Student: The site on this target, a metallo-beta-lactamase domain-containing protein from the TACK group, mixes exposed strand backbone and nonpolar side chains with several lysines. How does a nanobody satisfy the hydrogen bonds and cover the greasy parts amid so much charge?

The target sequence: MSIETKTPGENEILFTWFNRYSGVTIKTPSKTLVIDPVDVKPKEFKKVDVVLITHEHYDHLDPFIISELHKLTQCDLVADPTSADRLRNTIPSEKLHAIQPGLELKFGEVSVKAEKSNHPPAATPVTYIITSEDGVKVFHTADSLPFPEMAAIGEREKPDVVFCTVGIAPGASPEKGVEIAKLTKPKIAVPYHASSLTELERFAELLGKEMPSINCLIAENGKIYQVSKKA

The starting nanobody: QLQLVESGGGLVQAGGSMRLSCAASGTVNPLLMGWHRQAPGKQRELVARIENGVTNYDDSVKGRFTISRDNTKNTVYLQMNSLKVEDTAVYYCAASFVTALDGSPIFLYWGQGTQVTVSS

Tutor: Its CDR3 pairs backbone to backbone with the target: binder F97, T99 and L101 meet target S228, Q226 and I224, respectively, with CDR1 alongside. Numbering is sequential along each chain, not an antibody scheme. All structures here, and all verdicts on binding, are computed rather than measured.

Student: In the first round, does L31K weaken or strengthen the association?

Tutor: It is predicted to strengthen it. In CDR1, L31 lies against target Q226, V227 and S228. Lysine keeps the S228 contact and forms a salt bridge with target E12, which plausibly outweighs the lost packing and binder N29 loosening from S228 and K230. This variant becomes the parent sequence, on which new mutations are made.

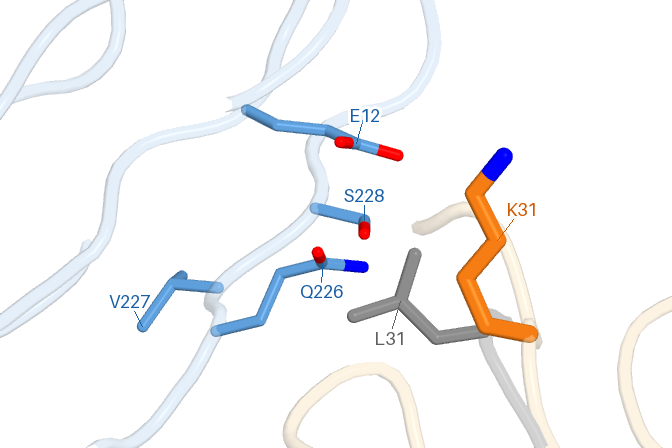
L31K near target E12, Q226, V227 and S228, with the old side chain gray, the new one orange and target residues blue. Here and below, any dashes link polar atoms that lie close in one sampled model; only those that persist from model to model count as bonds in the text.

Student: Is N29L with A100P bad news for binding?

Tutor: Yes, predicted binding suffers greatly, and the parent sequence stays. Binder N29 only grazes target S228, K229 and K230, while A100 rests on target Y225. The variant cannot be placed reliably, so neither mutation can be singled out.

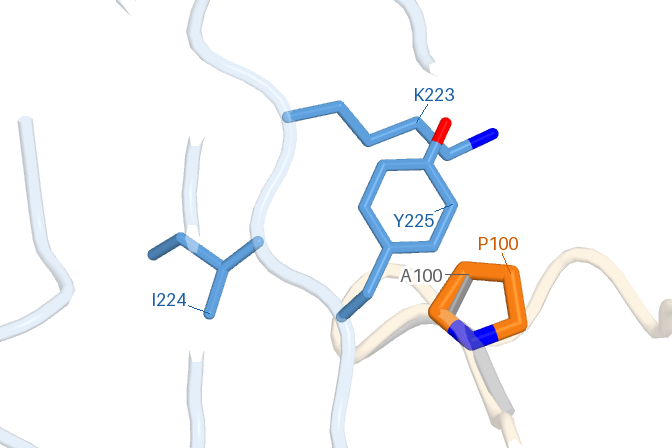
A100P with target K223, I224 and Y225.

Student: Does the nanobody bind better with N29L and F107W?

Tutor: No, it is predicted to bind worse, so both are dropped. Neither new side chain holds a steady target contact. Binder Y109 gains packing against target N215, but G26 loses its backbone hydrogen bond to target K230, and V28 and F97 leave target K187. The harm may be indirect.

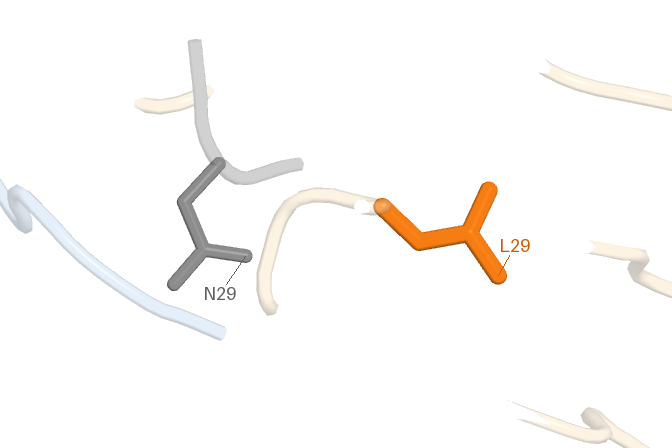
N29L, with the old binder laid onto the new pose and no target residue close enough to draw.

Student: Where does N29F with K31L and T99I land relative to the parent sequence?

Tutor: On par in the predictions, so it is not adopted. F29 makes a backbone hydrogen bond to target S228 and leans on K230, while I99 adds packing to its backbone pairing with target Q226. These gains may offset losing the E12 salt bridge and binder S104's hydrogen bond to target K223.

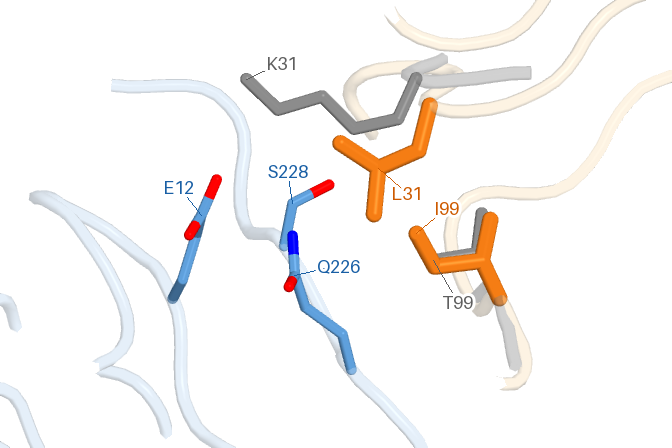
K31L and T99I with target E12, Q226 and S228.

Student: Choose one label for N29L alone: beneficial, detrimental or neutral.

Tutor: Detrimental, as modelled, and it is discarded. The leucine merely brushes target A231. Binder Q1, K31 and I106 pick up target S213, A231 and L217, respectively, but G26 again loses K230, and V28 and F97 lose K187. In this loop, leucine seems to find little to settle against.

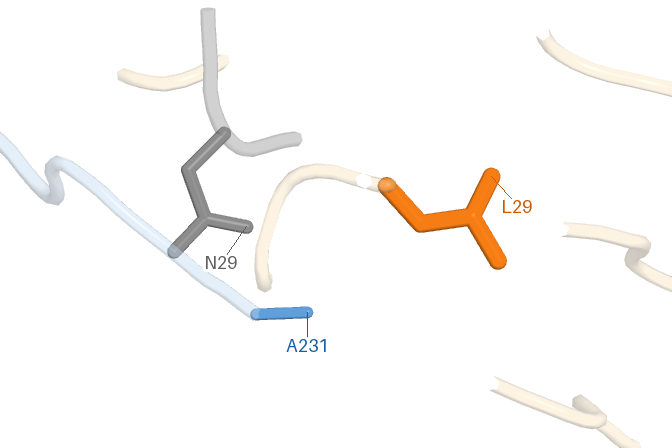
N29L near target A231, with the old binder laid onto the new pose.

Student: What would you expect V28I with A100P to do to binding?

Tutor: Probably weaken it, the prediction says, so the parent sequence stands. I28 touches target K187 as valine does. P100 keeps target Y225 and adds K223, and binder N29 gains K230, but binder I106 comes off Y225. That loss might matter, though the mutations are not separated here.

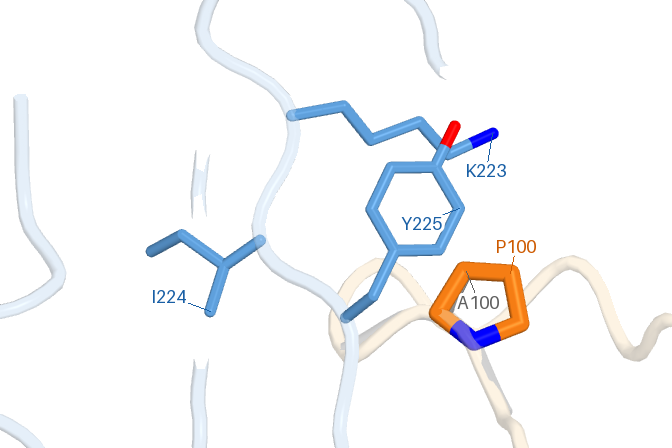
A100P beside target K223, I224 and Y225.

Student: Does F97G weaken or strengthen the association?

Tutor: It weakens the computed association sharply and is rejected. Besides its backbone pairing, F97 lies against target K187, I188 and V227. Glycine removes the ring and makes the backbone more flexible, either of which could explain why no dependable pose emerges.

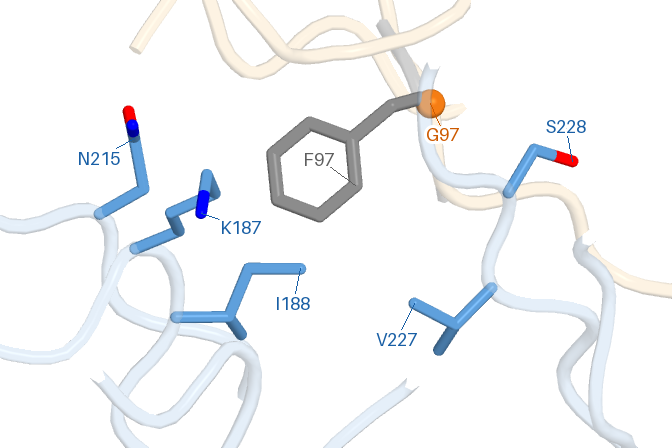
F97G with target K187, I188, N215, V227 and S228.

Student: Is L101I bad news for binding?

Tutor: Yes, modelled binding suffers, so leucine stays. Isoleucine preserves the backbone bond to target I224 and the packing with M1, K6, L14 and I224, and even adds Q226. Other binder residues gain contacts too, so the contacts do not explain this result.

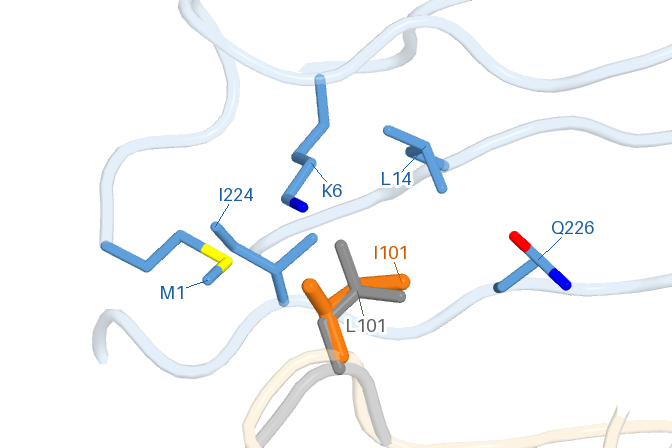
L101I with target M1, K6, L14, I224 and Q226.

Student: Does the nanobody bind better with A100P, L101R and I106N?

Tutor: No, far worse by prediction, and none is kept. In the parent sequence, A100 and I106 cover target Y225, and L101 meets L14 and I224. The variant has no trustworthy pose. Charged and polar groups may suit that greasy surface poorly, but the blame cannot be divided.

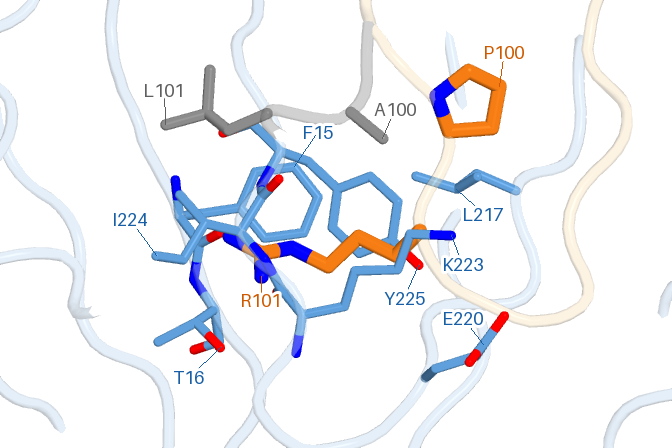
L101R and A100P, laid onto the earlier design's pose, with target residues including L217, K223, I224 and Y225.

Student: Where does N29L with P30L land relative to the parent sequence?

Tutor: Above it, as computed, and both carry forward. L29 now rests against target K229 and K230, although binder G26 and V28 lose their contacts. Position 30 has no steady target contact before or after. Since N29L alone is worse, P30L makes the difference, perhaps because removing proline's rigid ring lets its neighbour reach the lysines.

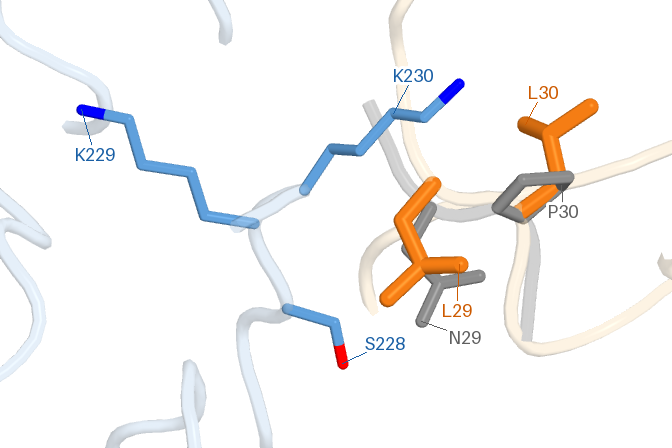
N29L and P30L with target S228, K229 and K230.

Student: Choose one label for V28I with T99I: beneficial, detrimental or neutral.

Tutor: Beneficial in the predictions, giving a new parent sequence. Position 28 stays off the target. I99 keeps the backbone bond to target Q226 and adds packing there, while binder K31 loses packing with E12 but keeps the salt bridge. Isoleucine is strand-friendly like threonine and more hydrophobic, which may help, but the credit belongs to the pair.

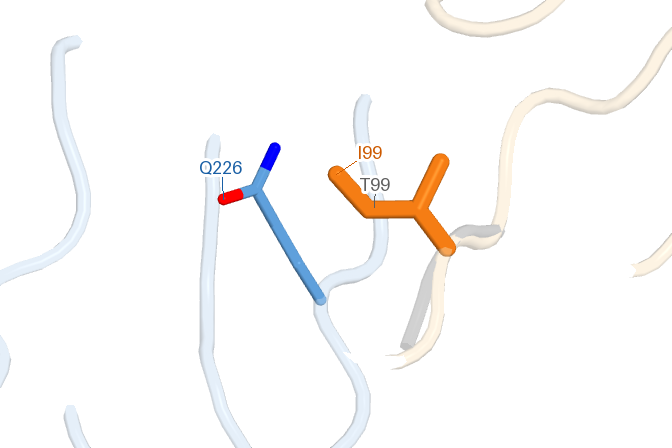
T99I with target Q226.

Student: What would you expect E51R, A100P and P105D to do to binding, if anything?

Tutor: Probably nothing: predicted binding is about level, and the parent sequence is retained. Positions 51, in CDR2, and 105, in CDR3, hold no steady target contact either way. P100 adds target K223, and hydrogen bonds appear from binder L29 and F97 to S228 and from N52 to Q226. Binder K31, I99 and I106 lose packing, possibly cancelling the gains.

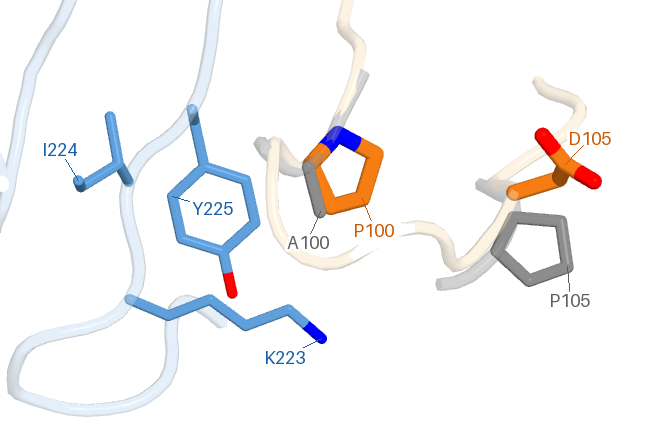
A100P and P105D with target K223, I224 and Y225.

Student: Does F97M weaken or strengthen the association?

Tutor: It is expected to weaken it, so phenylalanine stays. Methionine keeps target I188 and the backbone bond to S228 but loses K187 and V227, although binder V98 gains I188. A flexible chain apparently covers this patch less well than a broad ring.

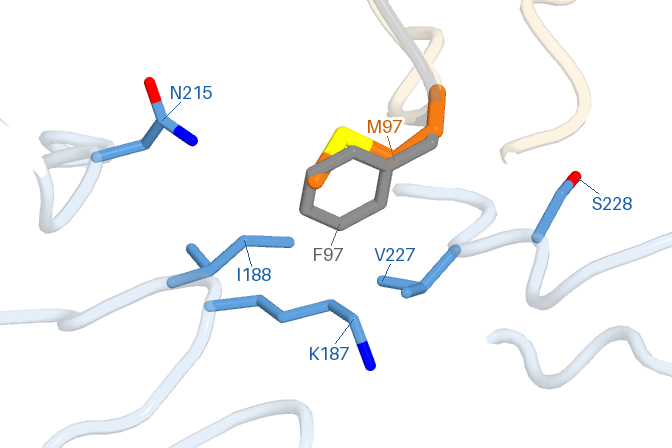
F97M with target K187, I188, N215, V227 and S228.

Student: Are L29F, K31L and L101I together bad news for binding?

Tutor: No, good news: predicted binding rises, and this becomes the parent sequence. F29 keeps target K230, adds S228 and A231, and makes a backbone hydrogen bond to S228. L31 trades the E12 salt bridge for packing along Q226, V227 and S228. I101 swaps target L14 for Q226, and binder D102 loses its salt bridge to K223. Broader packing may compensate, but no mutation earns sole credit, and L101I alone is unfavourable in an earlier parent sequence.

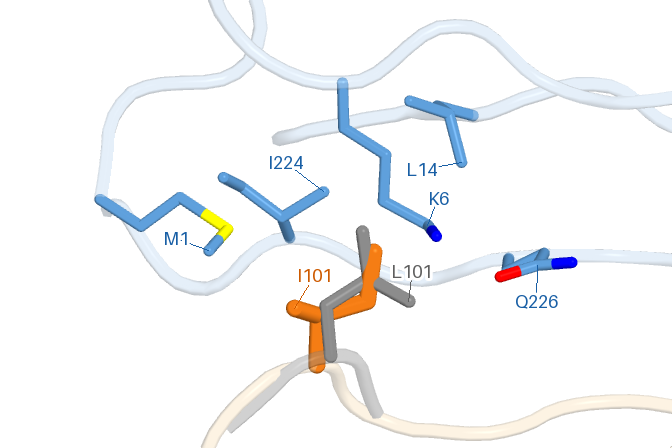
L101I among target M1, K6, L14, I224 and Q226.

Student: Does the nanobody bind better with L108N?

Tutor: No, it is predicted to bind far worse, so leucine remains. In CDR3, L108 sits against target I188 and N215, and the asparagine variant yields no reliable pose. A polar amide is probably a poor partner for I188.

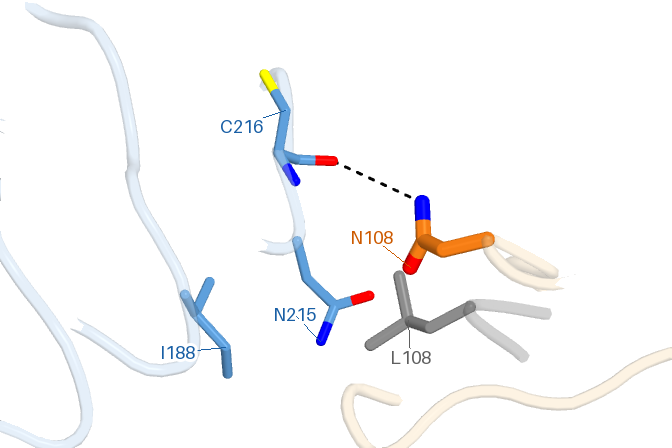
L108N with target I188, N215 and C216.

Student: Which design is best overall?

Tutor: The one from round fourteen, predicted to bind far better than the start, with a confidently modelled interface. It carries V28I, N29F, P30L, T99I and L101I, with position 31 back to leucine.

Its sequence: QLQLVESGGGLVQAGGSMRLSCAASGTIFLLLMGWHRQAPGKQRELVARIENGVTNYDDSVKGRFTISRDNTKNTVYLQMNSLKVEDTAVYYCAASFVIAIDGSPIFLYWGQGTQVTVSS

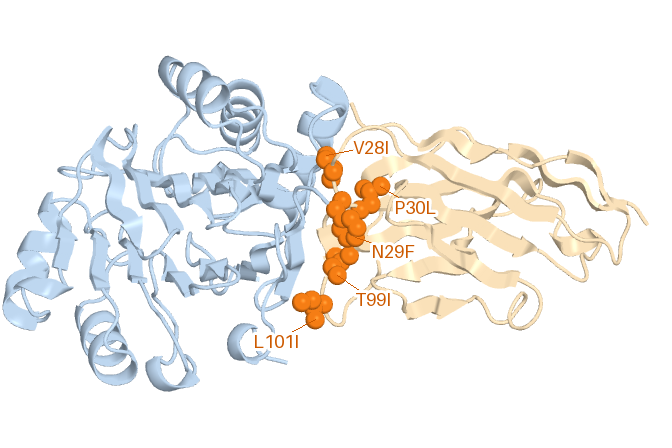
The whole final complex, target pale blue and binder pale orange, with side chains that differ from the start as orange spheres.

Student: What does this target want from a binder?

Tutor: The predictions favor a CDR3 that pairs its backbone with target I224, Q226 and S228 and covers the surroundings with nonpolar side chains. The clearest cases are an aromatic ring at binder 97 and leucine at 108, both against target I188. The best design also has isoleucines at 99 and 101, with V98, A100 and I106 around target Y225.

In CDR1, they favor a large hydrophobic residue at 29, against target K230, accompanied by leucine rather than proline at 30. Position 31 can use lysine for a salt bridge or, alongside F29, leucine for packing.

They argue against removing the ring at 97, putting asparagine at 108, or introducing N29L or L101I alone, and no combination containing proline at 100 improves on its parent sequence.